# Shaping a minibinder against a Peribacillus DnaD domain protein

The starting design was a 92-residue minibinder that lay against a DnaD domain protein from Peribacillus, mainly through its second and third helices.

Target sequence: MNSDTENKKQELIEHLNKTTPEERFAQLSWGLKPSKSELATIQKLKDSGLPDGVVNVLIEYVLLKSDLNFPNHVAMKIGLHWIRTKVSTVEQAMEKAKKEHKRYQHWVNSKEKEKNQPQKITELDSIKGAIKAGLSDEQLGRYVRVLLS

Starting design: MKSKNLEDALKILEALEKEVDKAENTYDAEETKKKLARVLLLAMGDDWGIYDALFQVFERLMYIGAGKEKIDVSPIRKSIRELIEIIKEYLQ

On helix 2, binder Leu41 met target Tyr61, Leu64, Lys65 and His101. On helix 3, binder Trp48 lay among target Leu12, Val57 and Met94, while Phe58 and Met62 covered the target's loop residue Trp30.

All structures and binding effects described here are model predictions, not experimental findings. Each step applied edits to the template, the best design up to that point.

## The junction of helices 2 and 3

In the first step, L41F, W48D and M62K were predicted to weaken binding greatly. No reliable pose emerged. Binder Trp48 had hydrogen-bonded to the backbone of target Met94, and Met62 had touched target Leu28 and Trp30. Placing charges at these largely nonpolar sites may have been costly.

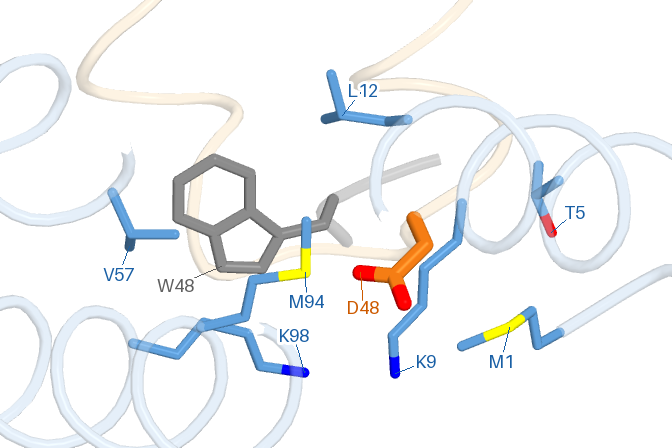
W48D overlaid on the earlier pose near target Leu12, Val57 and Met94, with the old side chain gray, the new orange and target residues blue. Dashes in these pictures mark polar contacts in a single prediction; a bond that most other predictions lack is treated as absent in the text.

Predicted affinity after G45M stood above that of the template, and the edit was kept. Glycine had only grazed target Lys98, His101 and Lys102, whereas methionine rested against all three. Its flexible side chain probably filled vacant space beside the histidine ring and the lysines' hydrocarbon stems.

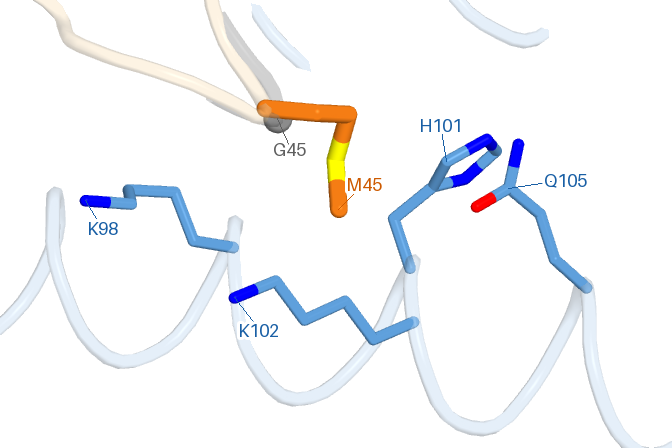
G45M with target Lys98, His101 and Lys102.

The next step introduced K34H, W48M, L61I and I64F, which greatly hurt modelled binding. Binder Met48 shifted toward target Ile13 and Glu91, giving up Val57 and the Met94 hydrogen bond, while binder positions 61 and 64 lost target Trp30. These losses apparently outweighed a new hydrogen bond from binder His34 to the backbone of target Asp67.

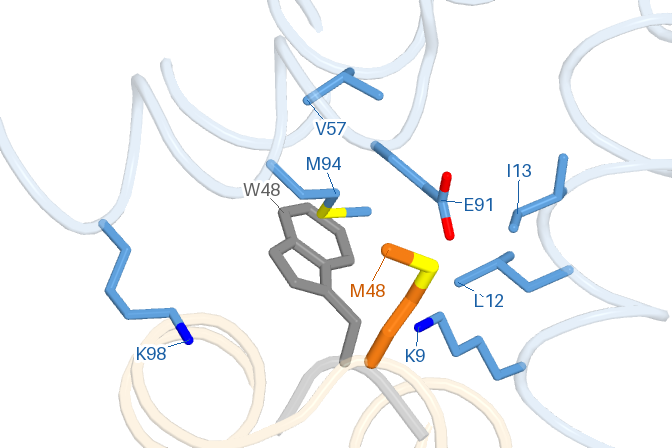
W48M with target Leu12, Ile13, Val57, Glu91 and Met94.

## Along the helical faces

With A37L, F55W and Y90L, the computed verdict was severe impairment. Binder Leu37 reached target Leu28, but Trp55 kept only target Gln27, losing Arg24 and Leu28. Binder Leu90 lost the tyrosine's contact with target Thr5 and its hydrogen bond to Asp4. The whole pose shifted, perhaps to accommodate the bulkier residues.

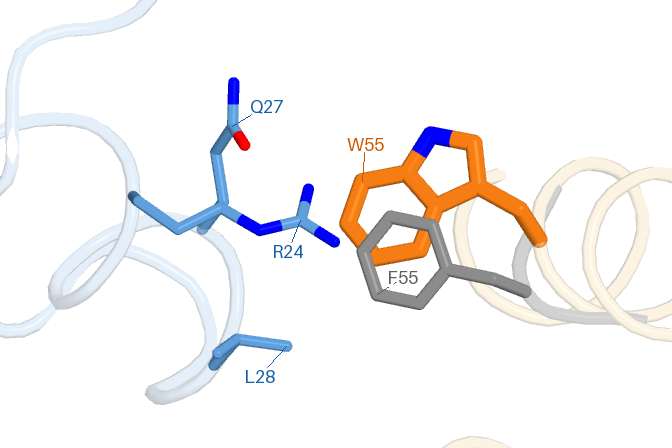
F55W with target Arg24, Gln27 and Leu28.

The L40V, Y51F and F58W variant was predicted to bind far less strongly. Binder Leu40 and Tyr51 had both touched target Leu64, Tyr51 had hydrogen-bonded to target Glu60, and Phe58 had met target Trp30. Without a dependable new pose, the cause remained unclear.

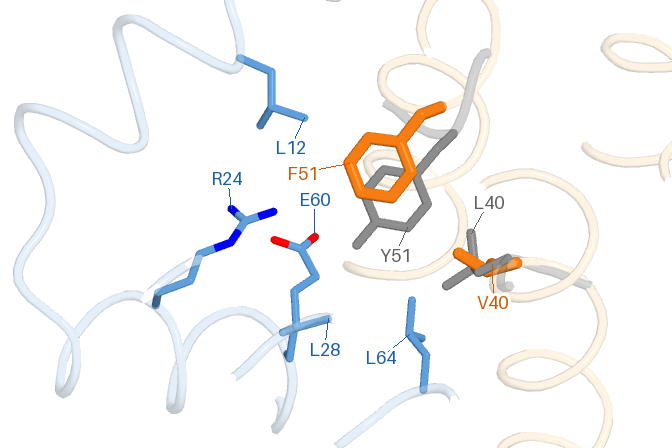
Y51F and L40V overlaid on the earlier pose near target Leu12, Glu60 and Leu64.

The A29V, L41F, Y51M and D52Y variant was expected to show stronger binding, and became the template. Binder Phe41 retained all four of leucine's partners, and Tyr52 extended from target Leu12 to Lys8 and Glu11, while Val29 made no lasting contact. The added aromatic surface may have helped. Binder Met51 could not hydrogen-bond to target Glu60, so that bond appeared dispensable.

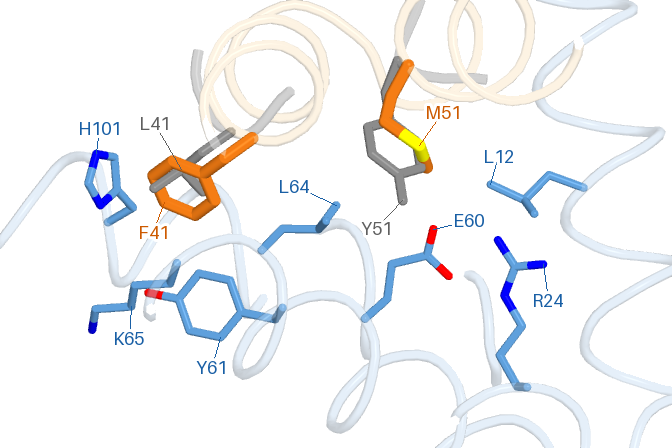
L41F and Y51M with target Glu60, Tyr61, Leu64, Lys65 and His101.

Together, L36F, A53I and F58M strengthened predicted binding and were carried forward. Binder Phe36 stayed on target Trp30 and Ile53 on target Lys8, while Met58 largely withdrew from Trp30. Larger nonpolar groups at 36 and 53 may have covered the same partners better, although the contacts alone did not explain the gain.

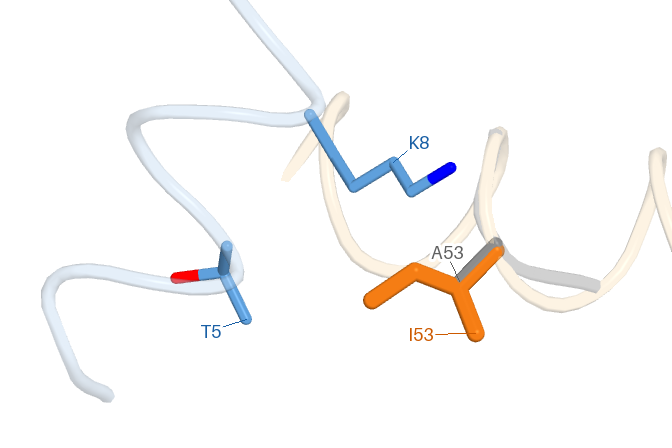
A53I with target Thr5 and Lys8.

## The central patch and its polar rim

Modelled affinity after K33E, F41Y, D47E and I53T stood about level with the template, which was retained. Binder Tyr41 added a hydrogen bond to target His101, and Glu33 still touched target Trp30. However, Glu47 lost the aspartate's hydrogen bond to target Thr5, and Thr53 loosened from target Lys8. Gains and losses may have cancelled.

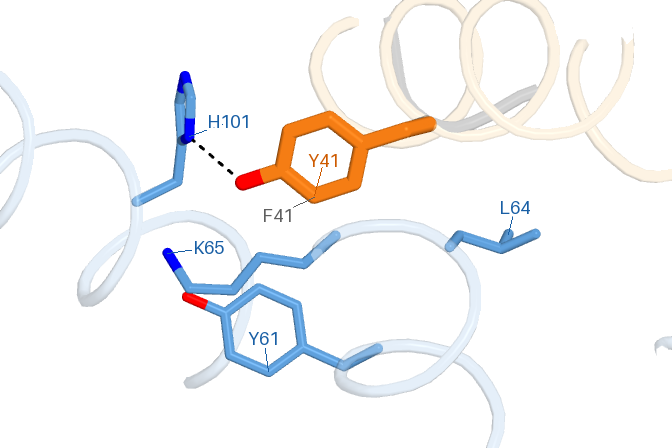
F41Y with target Tyr61, Leu64, Lys65 and His101.

The following step combined M44K, W48P and I50L, which scarcely changed predicted binding and were not kept. Binder Pro48 touched only target Lys9, abandoning the tryptophan's broad contacts, and Leu50 drew away from target Thr5. Binder Lys44 traded target Tyr61 and Leu64 for a salt bridge with Glu60. That bridge may have compensated, but the tolerance was surprising.

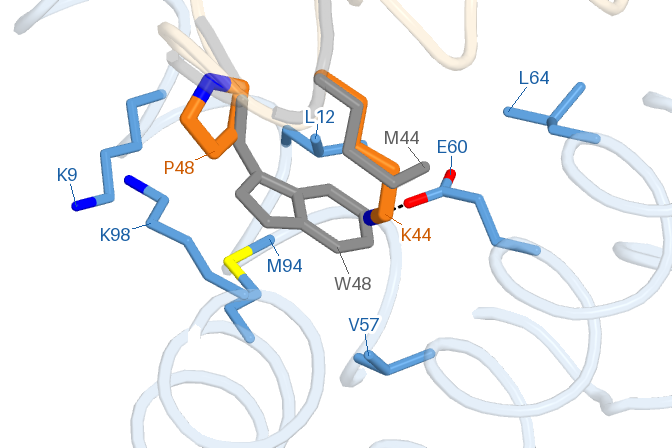
W48P and M44K with target Lys9, Leu12, Glu60 and Met94.

For F41S, M44A and G49N, the computed verdict was a large loss, with no credible pose. Binder Phe41 and Met44 had jointly covered target Tyr61 and Leu64, so shortening both plausibly exposed this hydrophobic patch. Asparagine also added bulk where binder Gly49 had skirted target Thr5, Lys8 and Lys9.

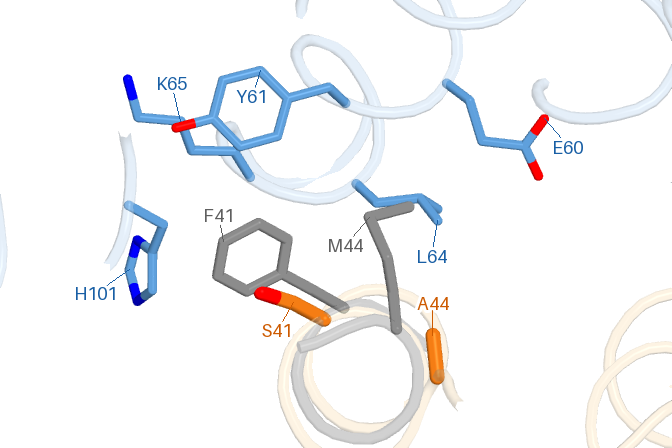
F41S and M44A overlaid on the earlier pose near target Tyr61, Leu64 and His101.

The M45F, Y52R, Q56E and M62F variant was predicted to bind less strongly. Binder Phe45 kept methionine's partners, but Phe62 lost target Gln27. Binder Glu56 replaced hydrogen bonds to target Lys8 and Glu11 with a salt bridge to Lys8. It also lay near Glu11, as binder Arg52 did near target Arg24, suggesting repulsion between like charges.

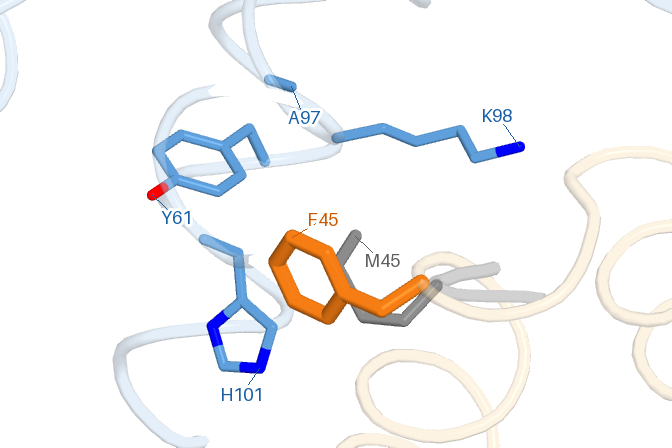
M45F with target Tyr61, Lys98 and His101.

The A37V, M45A, Y52L and Y63L variant was expected to bind much more weakly than the template. Binder Ala45 kept only target His101, and Leu52 lost target Glu11. Binder Val37 preserved alanine's contacts, and position 63 remained off the interface. Reduced coverage at 45 and 52 was a plausible cause.

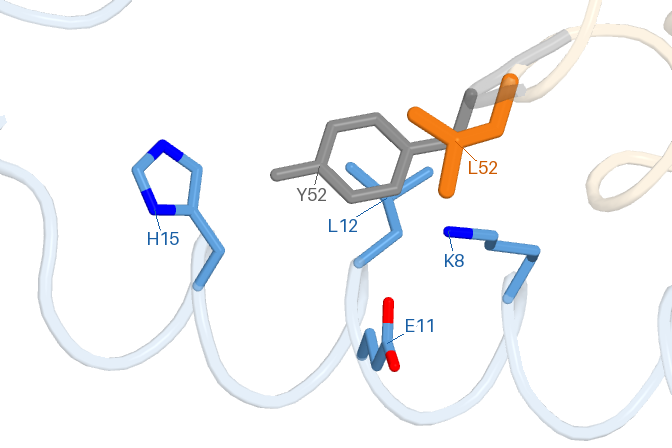
Y52L with target Lys8, Glu11 and Leu12.

## The target's loops and neighbouring helices

The edits A37R, L61M and Y63D sharply weakened predicted binding. Binder Arg37 reached target Trp30 and formed a salt bridge with Asp67, but binder Phe36 and Met61 lost Trp30, and Asp63 touched nothing consistently. The long arginine may have disturbed neighbouring packing.

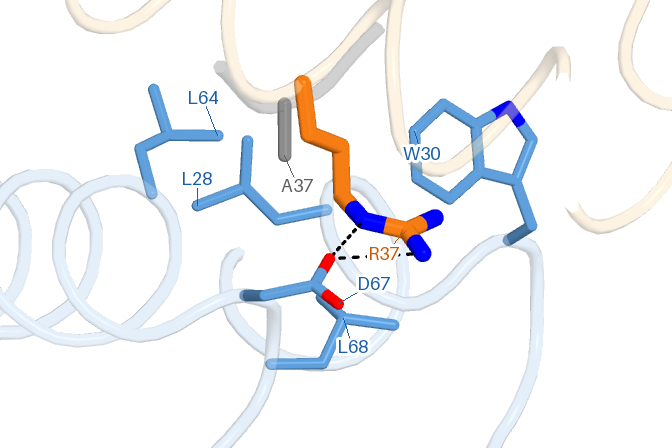
A37R with target Trp30, Leu64, Asp67 and Leu68.

Computed affinity after L61Y stood roughly level with the template, and leucine was retained. The binder's new tyrosine lost leucine's contact with target Trp30, suggesting that this contact contributed little.

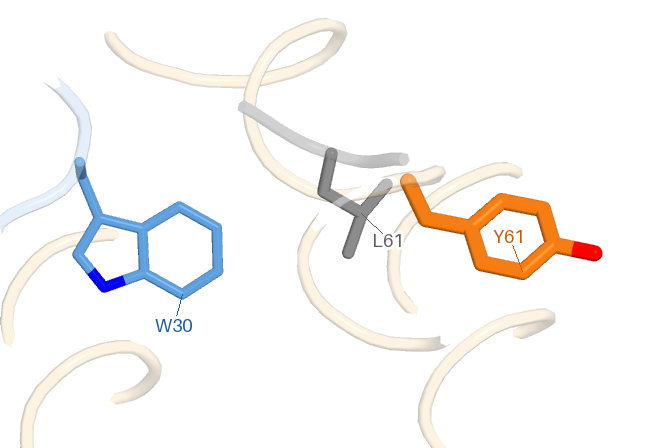
L61Y with target Trp30.

Next came A37Y, L61V and Y90N, which hurt modelled binding. Binder Tyr37 hydrogen-bonded to target Trp30 and the Leu28 backbone, yet binder Phe36 and Val61 lost Trp30, and Asn90 only brushed target Thr5. As with arginine, a large residue at 37 may have gained contacts at its neighbour's expense.

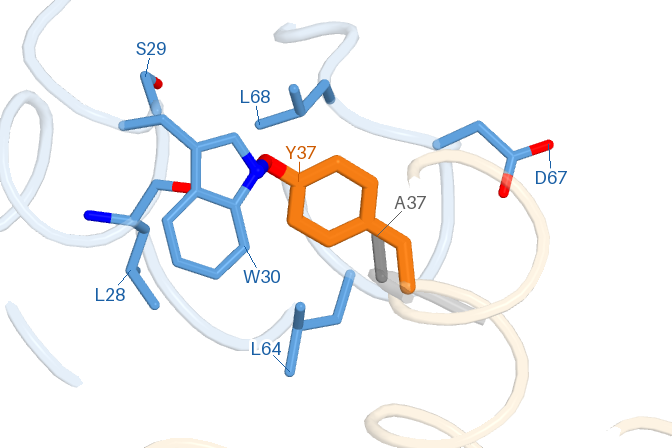
A37Y with target Leu28, Trp30, Leu64 and Leu68.

With K33H, A37L, M45Y and M62F, the predicted verdict was strong impairment. The original residues had touched target Trp30, Leu64, Leu68 and His101, among others. Bulkier or stiffer replacements may have fitted poorly, but no trustworthy pose was available to show this.

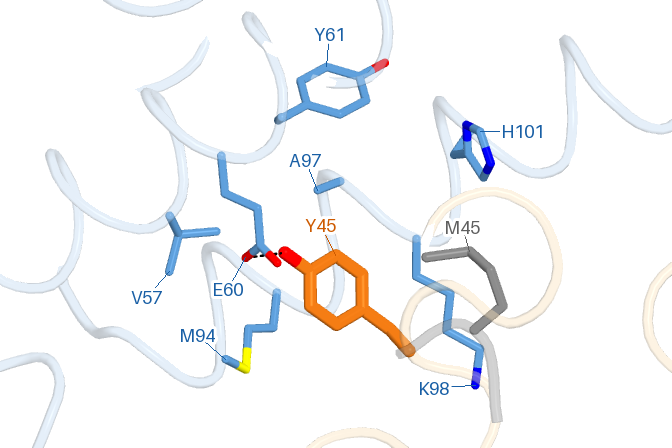
M45Y with target Tyr61, Lys98 and His101.

The K33L, M44F and M51Y variant was computed to bind far less strongly. Binder Leu33 stayed on target Trp30, and Tyr51 regained target Leu12 and the Glu60 hydrogen bond. Binder Phe44, however, lost target Glu60 and Tyr61 and only skimmed Leu64, suggesting that a rigid ring suited this site poorly.

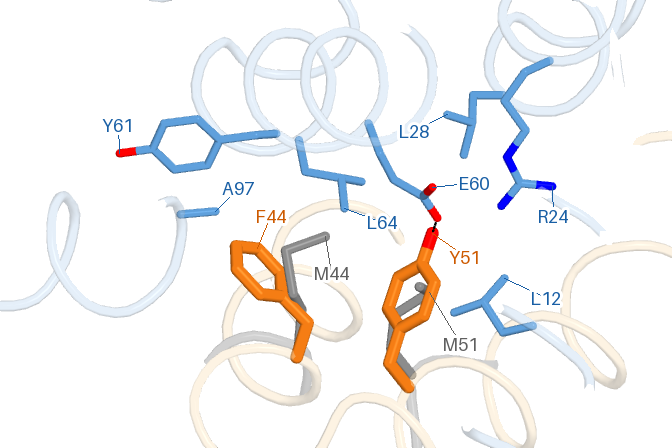
M51Y and M44F with target Leu12, Glu60, Tyr61 and Leu64.

The N5Y, Y27M and F55Y variant was expected to show stronger binding, and became the template. Binder Tyr5 reached target Lys102, where asparagine had made no stable contact. Binder Tyr55 kept target Leu28, and Met27 remained off the interface. The new contact from helix 1 may have helped, although several central contacts were lost.

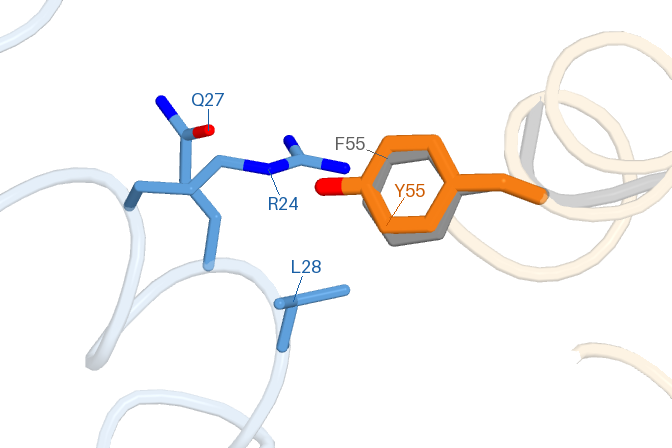
F55Y with target Arg24, Gln27 and Leu28.

## What the target asks of a binder

That variant was the best overall, with a confidently modelled interface and far better predicted binding than the start. It carried G45M; A29V, L41F, Y51M and D52Y; L36F, A53I and F58M; and N5Y, Y27M and F55Y.

Final design: MKSKYLEDALKILEALEKEVDKAENTMDVEETKKKFARVLFLAMMDDWGIMYILYQVMERLMYIGAGKEKIDVSPIRKSIRELIEIIKEYLQ

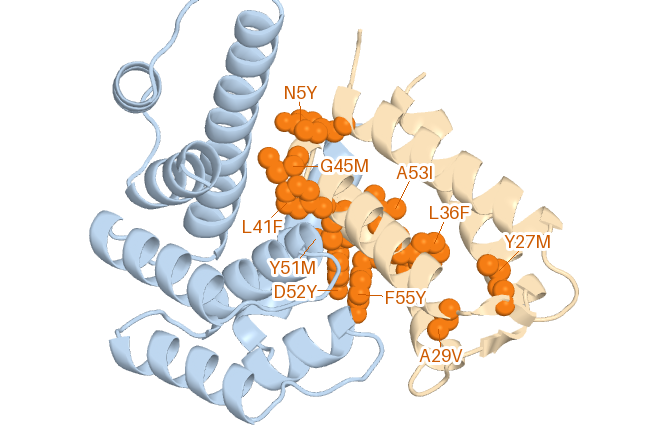
The final complex, with the target pale blue, the binder pale orange and side chains that differ from the start as orange spheres.

The predictions favored methionine at binder position 45, against target Lys98 and His101, the only gain traced to a single edit. Evidence from combined edits supported an aromatic ring at 41 and a long, flexible residue at 44, over target Glu60, Tyr61 and Leu64. It also supported Tyr52 and Ile53 by target Lys8, neutral Gln56 beside target Glu11, Phe36 on target Trp30, and tyrosines at 5, 55 and 90. Binder Trp48 made the broadest contacts, although a variant with Pro48 and Lys44 held level.

The predictions disfavored variants that enlarged binder Ala37, shortened 41 and 44 together, placed a ring at 44 or 45, or brought like charges together, though none of these was tested alone. Overall, they favored well-fitted nonpolar coverage over extra hydrogen bonds or salt bridges gained at the cost of packing.